User: The target is the bacterial 3-hydroxyacyl-[acyl-carrier-protein] dehydratase FabZ: MDVNDIKKLIPHRYPFLFVDRVVELEPGKRIKAIKNLSANEEFFQGHFPQKPIMPGVLMIEALAQSACILSKMSPGFEPEEGREYFLVGTTDVKWRRQVVPGDTLVLETQLVKKKRQLLIIQGTATVNGELAASAIINAAEVEV

The starting binder is a nanobody: EVQLVESGGGLVQAGGSLRLSCVASGISLSNKQMAWYRQPPGNERDWVATIHVDVGTIADSVKGRFTVSRDNAKNTLYLQMNSLEPEDTATYYCWDDSKKIWGQGTLVTVSS

Co-folded model of the target and the binder:
């Protein structure tokens, strides 16, 4: 699943699209995706001018975008018509290493459970097999 | 009244092909998440394929043999089934994820 397919599934666009490719997807279970970090990422201008480091919160956003792709391809997990998933919380957030230009961020999320209109997802972001971030992500269906 | 109606099932020899159709009425299928399931005789329903917009995923057991697509102008979902095996014998159902509704099903029988 390339970026052209991803852009059909989620509304996110440059400079706030953080998934380049989906490499594995098991509907209703899990997704594995990647984000390549280049020196040209818009957020490196401000974070930080003297030392480019991916903001830790954007790793969590990347995991959330991966989970959104998974839900769009998972029967029983898409929001009802007229509703969207909104991020309503995160728990057990950990950051274990910096992510810098030249890194490939591997994004793995799995559906833990869905209860009515609440979706609970567990996610990890790694670089070369080394943990960079992990979180539990809560999303709720909201009428729009 | 919202309805999904499957068609295109029947008896086919192993190695043959069938194309299943799911025609919707009372709702638009455009850009929605739709899925195909199958229920082999005496077994539970198994997921076969999902399509959202024109992005499809296929179950590993039928990957490379089955393809999911839709025609928005005809309000129709398709399942193209190639290289059919006796294990593909089942009743095939389409599923509209947003409305949480099933079609009535179409029987596919693959003979050796």
């Amino acid at each position: 699943m390339d970026v052209n397919d991803i852009k059909k599934l989620i509304p996110h666009r440059y400079p706030f699209l953080f998934v380049d490719r989906v490499v594995e997807l098991e509907p209703g279970k899990r997704i594995k995706a990647i984000k390549n970090l280049s020196a040209n990422e818009e957020f490196f201008q401000g974070h930080f001018p003297q030392k480019p480091i991916m903001p830790g919160v954007l790793m969590i956003e990347a995991l959330a975008q991966s989970a959104c792709i998974l839900s769009k391809m998972s029967p029983g997990f898409e929001p009802e018509e007229g509703r969207e998933y909104f991020l309503v919380g995160t728990t057990d957030v950990k950051w274990r290493r910096q992510v810098v230009p030249g890194d490939t961020l591997v994004l793995e999320t799995q559906l833990v459970k869905k209860k009515r209109q609440l979706l609970i997802i567990q996610g990890t972001a790694t670089v070369n097999g080394e943990l960079a971030a992990s979180a539990i992500i809560n999303a709720a269906e909201v009428e729009v | 009244e919202v309805q999904l109606v499957e068609s295109g099932g029947g008896l086919v020899q192993a190695g043959g092909s069938l194309r299943l159709s799911c025609v919707a009425s009372g709702i638009s299928l455009s850009n929605k998440q739709m899925a195909w399931y199958r229920q082999p005789p005496g077994n539970e329903r198994d997921w076969v394929a999902t399509i959202h917009v024109d992005v499809g995923t296929i179950a590993d057991s039928v990957k490379g043999r089955f393809t999911v697509s839709r025609d928005n102008a005809k309000n129709t979902l398709y399942l193209q089934m190639n290289s059919l095996e006796p294990e593909d014998t089942a009743t095939y159902y389409c599923w509209d994820d947003s409305k949480k509704i099933w079609g009535q099903g179409t029987l596919v029988t693959v003979s050796s």

Where does it sit?

Expert: Its CDR2 meets a nonpolar patch around target L9 and M73, flanked by D5 and K8. CDR1 and CDR3 lie along the target stretch from K72 to E81, and framework W47 touches target P27. Numbering is sequential along each chain, not by an antibody scheme. All structures and outcomes here are a model's predictions, plausible but unmeasured.

User: What does D54I/G56L do in CDR2? D54 forms a salt bridge with target K8, and G56 grazes target M73.

Expert: This variant scores far below the start and cannot be placed reliably on the target. Losing the charge pair or the flexible glycine could be responsible.

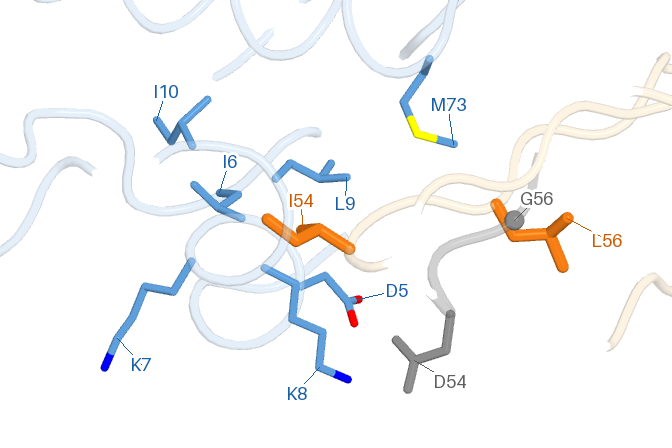
D54I/G56L laid onto the earlier pose near target K8 and M73, with old side chains gray, new ones orange and target residues blue. Only one of the repeated predictions is pictured each time, with dashes for its possible hydrogen bonds; the text goes by what most predictions agree on, which may be fewer bonds.

User: And D54R/S98L? It changes the same partner of target K8, plus a CDR3 serine that brushes target E81.

Expert: It also falls far below the start, with no dependable pose. Arginine may repel target K8. Both variants lacking D54 suggest that its negative charge matters, though neither isolates it.

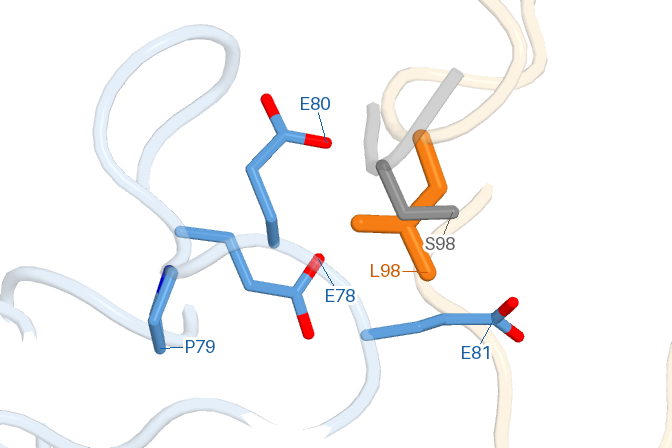
S98L beside target E78 through E81.

User: What about V53E, where the CDR2 valine rests against target K8?

Expert: It scores about level with the start, so V53 stays. Glutamate still touches target K8 but forms no salt bridge. Elsewhere, binder Q33 gains hydrogen bonds while H52 loses its bond to target K72, changes that may cancel.

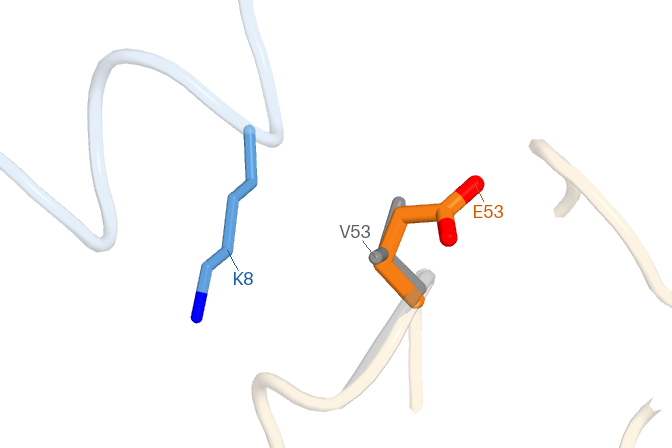
V53E next to target K8.

User: How about T50P/H52N in CDR2? T50 touches target M73, while H52 contacts target L9 and hydrogen-bonds to E78 and the K72 backbone.

Expert: The pair scores above the start and becomes the best design so far. P50 lies against target P75. N52 keeps the contact with target L9 and the bond to K72, but lets go of E78. Binder Q33 adds a bond to the target S74 backbone, and binder W47 reaches target P75. The target loop may seat better, though neither substitution can be credited alone.

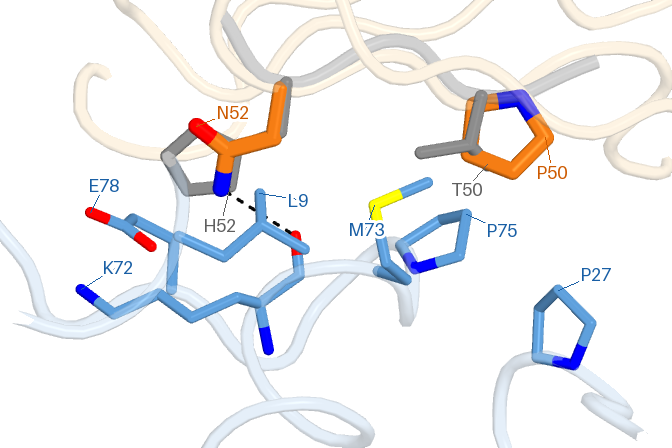
T50P/H52N with target L9, K72, M73, P75 and E78.

User: What happens with V55N/D97E? V55 in CDR2 nestles among target D5, K8, L9 and M73. D97 in CDR3 touches target P75 and hydrogen-bonds to the backbone of G76, F77 and E78.

Expert: It scores far below the best design so far, and its placement is uncertain. Asparagine brings a polar group into a largely nonpolar niche, and the longer glutamate may miss the backbone bonds. Either could be enough.

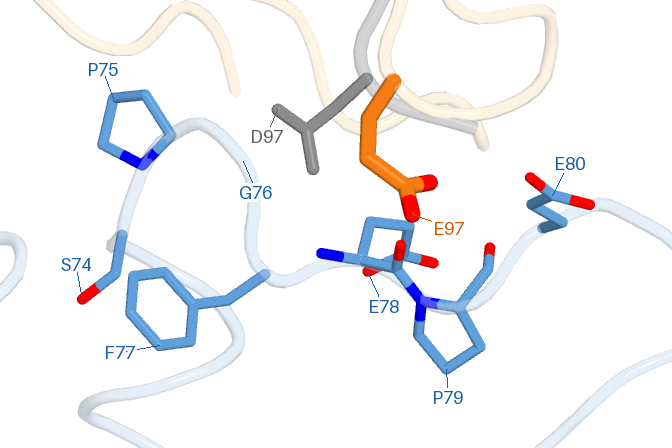
D97E laid onto the earlier pose beside target S74 through E80.

User: And P50Y, replacing the proline that meets target P75?

Expert: That scores below the best design so far. Tyrosine still meets target P75, but binder Q33, Y37 and D97 lose contacts with target K72, P75 and G76, respectively. The large ring may push its neighbors away from the surface.

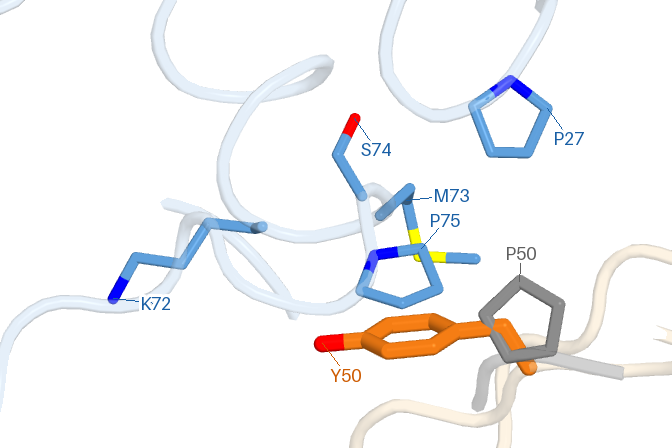
P50Y near target P27, M73 and P75.

User: What does P50I do at that same contact with target P75?

Expert: It scores above the best design so far and is carried forward. Isoleucine spans target P27, M73 and P75. Binder Q33 and N52 gain hydrogen bonds to target E78, although some other contacts disappear. A branched nonpolar side chain seems to fill this hollow without the bulk of tyrosine.

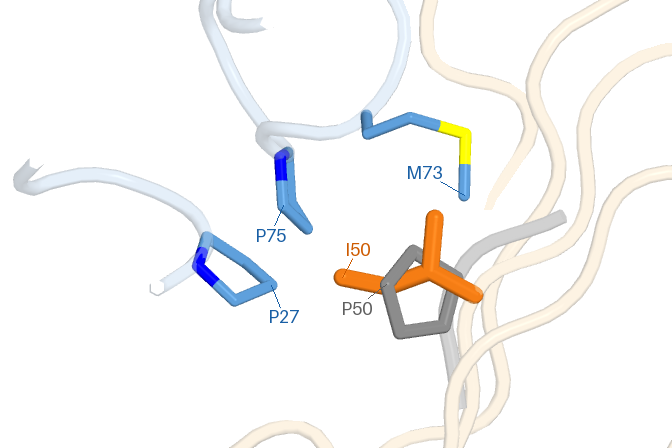
P50I among target P27, M73 and P75.

User: T57 in CDR2 now touches target M73. How does T57M fare?

Expert: Methionine lifts the variant above the best design so far, and it is kept. It reaches target L25 and P27, probably extending the nonpolar contact beside binder I50 in a way that suits this surface better than threonine's hydroxyl.

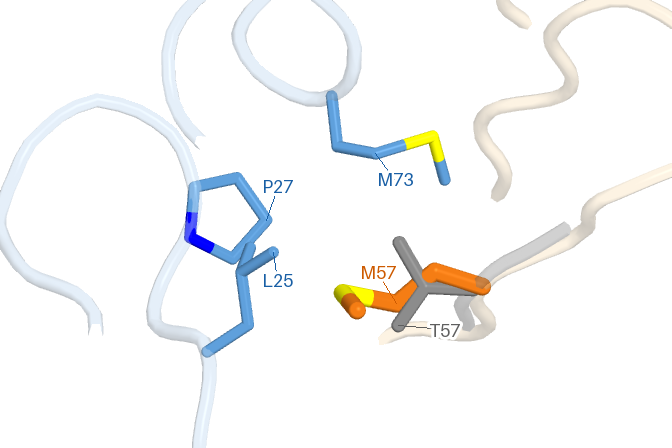
T57M with target L25, P27 and M73.

User: What about L29I/Q33L in CDR1? L29 has no lasting target contact. Q33 touches target M73 and hydrogen-bonds to E78 and the backbone of S71, K72 and S74.

Expert: This variant scores above the best design so far and takes its place. L33 gives up those hydrogen bonds and lies against target M73, P75 and E78, while I29 stays out of the interface. Burying an amide costs its bonds to water, so leucine may be the better bargain, although I29 could contribute indirectly.

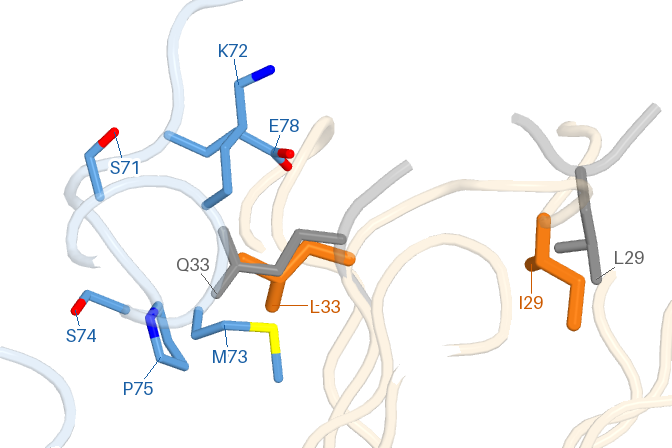
L29I/Q33L with target S71 through P75 and E78.

User: And D97P? The aspartate currently touches target P75 and bonds to the G76 backbone, close to the like charge of E78.

Expert: The result is far below the best design so far, with no trustworthy pose. Proline removes the possible repulsion, but its side chain cannot hydrogen-bond and may distort CDR3, which probably costs much more.

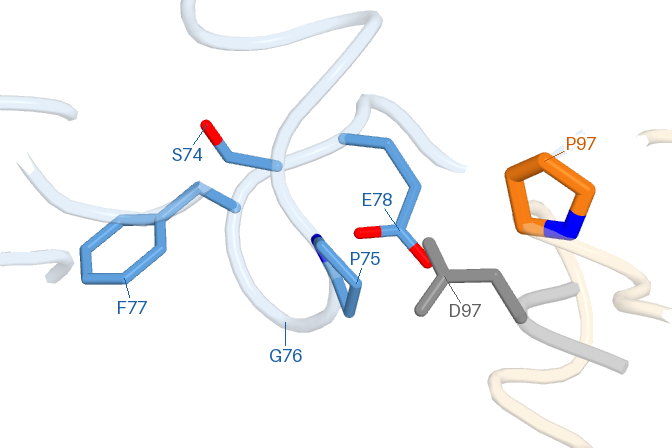
D97P beside target P75, G76 and E78.

User: What comes of L33F/V55T? L33 contacts target M73, P75 and E78, and V55 contacts target D5, K8, L9 and M73.

Expert: Together they score far below the best design so far. F33 additionally touches target K72 and S74, but T55 retains only target M73, and binder N52 loses its bond to target E78. The ring may crowd the loop, or the hydroxyl may be unwelcome in valine's niche.

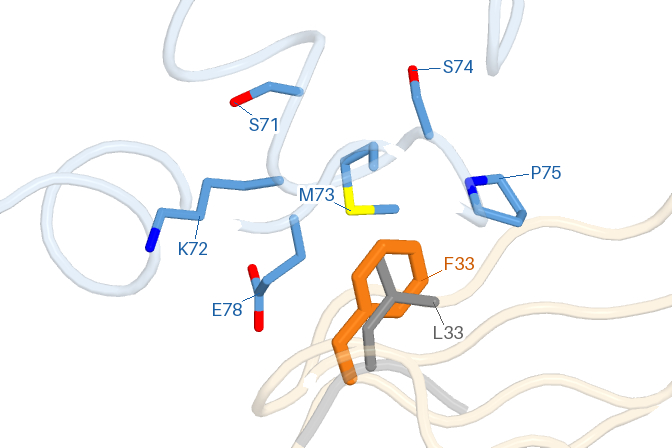
L33F against target S71 through P75 and E78.

User: K32 in CDR1 only skims target E81. What does K32R change?

Expert: It scores about the same as the best design so far, so K32 remains. Arginine forms a salt bridge with target E81, but a charge pair at the rim probably gains little when water competes for both partners.

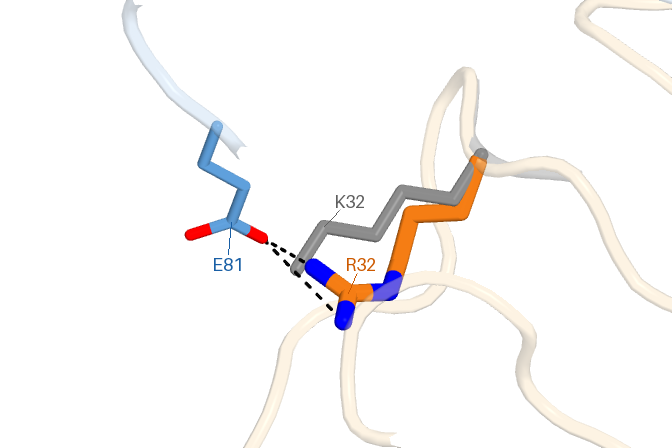
K32R near target E81.

User: How about L33Y/I50T? Both old residues touch target M73 and P75, with L33 also reaching target E78 and I50 reaching target P27.

Expert: It lands far below the best design so far. Y33 contacts target M73, S74 and P75, while T50 keeps only a faint touch on target M73. Losing isoleucine's nonpolar contacts is a likely cause, and the bulk of tyrosine may add to it.

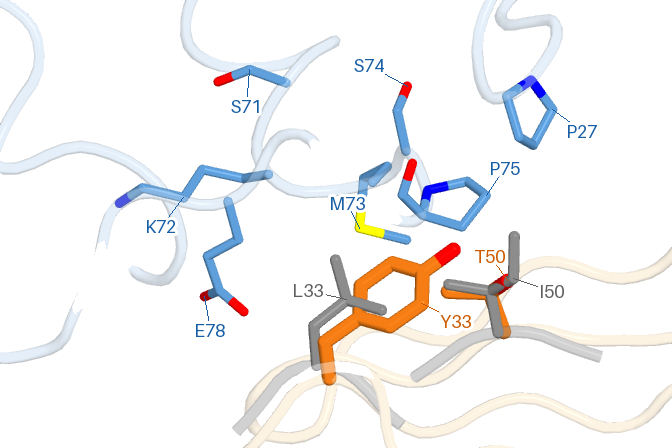
L33Y/I50T with target P27, M73, S74 and P75.

User: And S30A/M57V? S30 in CDR1 makes no consistent target contact, while M57 lies across target L25, P27 and M73.

Expert: The variant scores roughly even with the best design so far and is not adopted. A30 has no stable contact either, and V57 keeps target P27 and M73 while losing L25. Nonpolar character at binder position 57 may therefore matter more than reach.

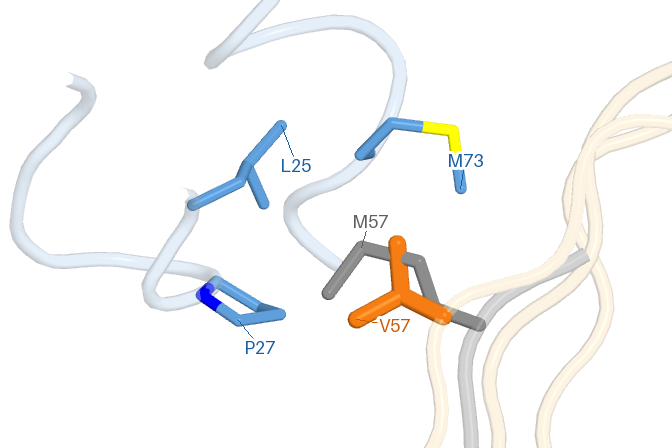
M57V beside target L25, P27 and M73.

User: What about V55A, at the valine surrounded by target D5, K8, L9 and M73?

Expert: This single substitution scores far below the best design so far. Alanine retains only target D5 and L9, and neighboring binder D54 loses its salt bridge with target K8. Valine appears both to fill the niche and to position that part of CDR2.

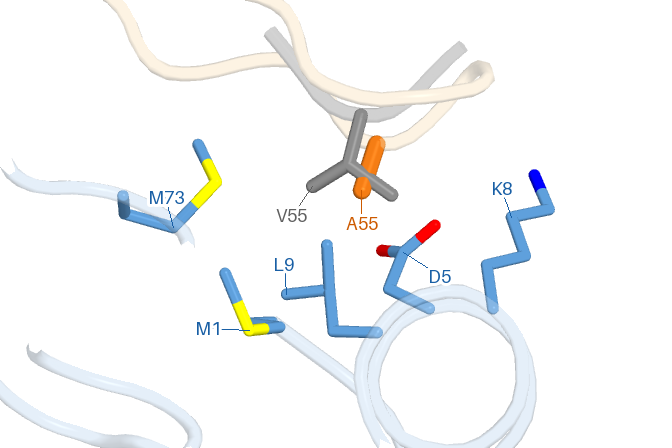
V55A among target D5, K8, L9 and M73.

User: Which design is best overall?

Expert: The one carrying L29I/Q33L/T50I/H52N/T57M. It scores far above the start, and its interface is predicted with confidence.

Its sequence is: EVQLVESGGGLVQAGGSLRLSCVASGISISNKLMAWYRQPPGNERDWVAIINVDVGMIADSVKGRFTVSRDNAKNTLYLQMNSLEPEDTATYYCWDDSKKIWGQGTLVTVSS

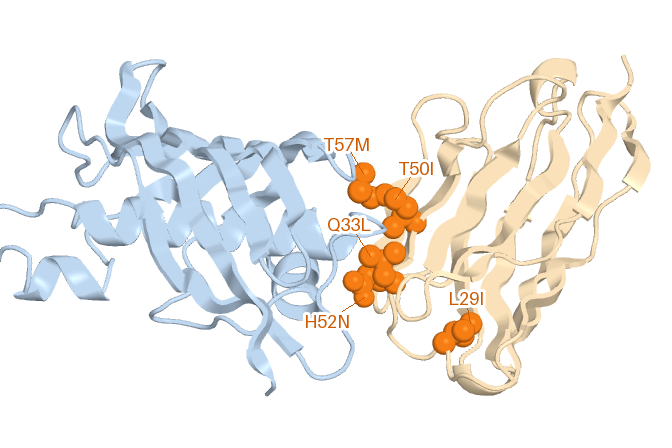
The whole final complex, with the target pale blue, the binder pale orange and side chains that differ from the start as orange spheres.

User: So what does this target want from a binder?

Expert: The predictions favor medium-sized nonpolar side chains over target P27, M73 and P75. On the binder, that means leucine at 33, isoleucine at 50, and methionine or probably valine at 57, alongside framework W47. They also favor valine at 55, against target L9 and M73.

Around that core, the favored design keeps polar anchors: binder N52 bonds to target E78 and the K72 backbone, binder D54 pairs with target K8, and binder D97 bonds to the target G76 backbone.

On the binder, the predictions disfavor tyrosine at 50, alanine at 55 and proline at 97. Aromatic rings at 33, polar residues at 50 or 55, glutamate at 97 and replacing D54 also look risky, though that evidence comes from paired substitutions. Glutamate at 53 and a new salt bridge to target E81 bring no predicted gain in binding.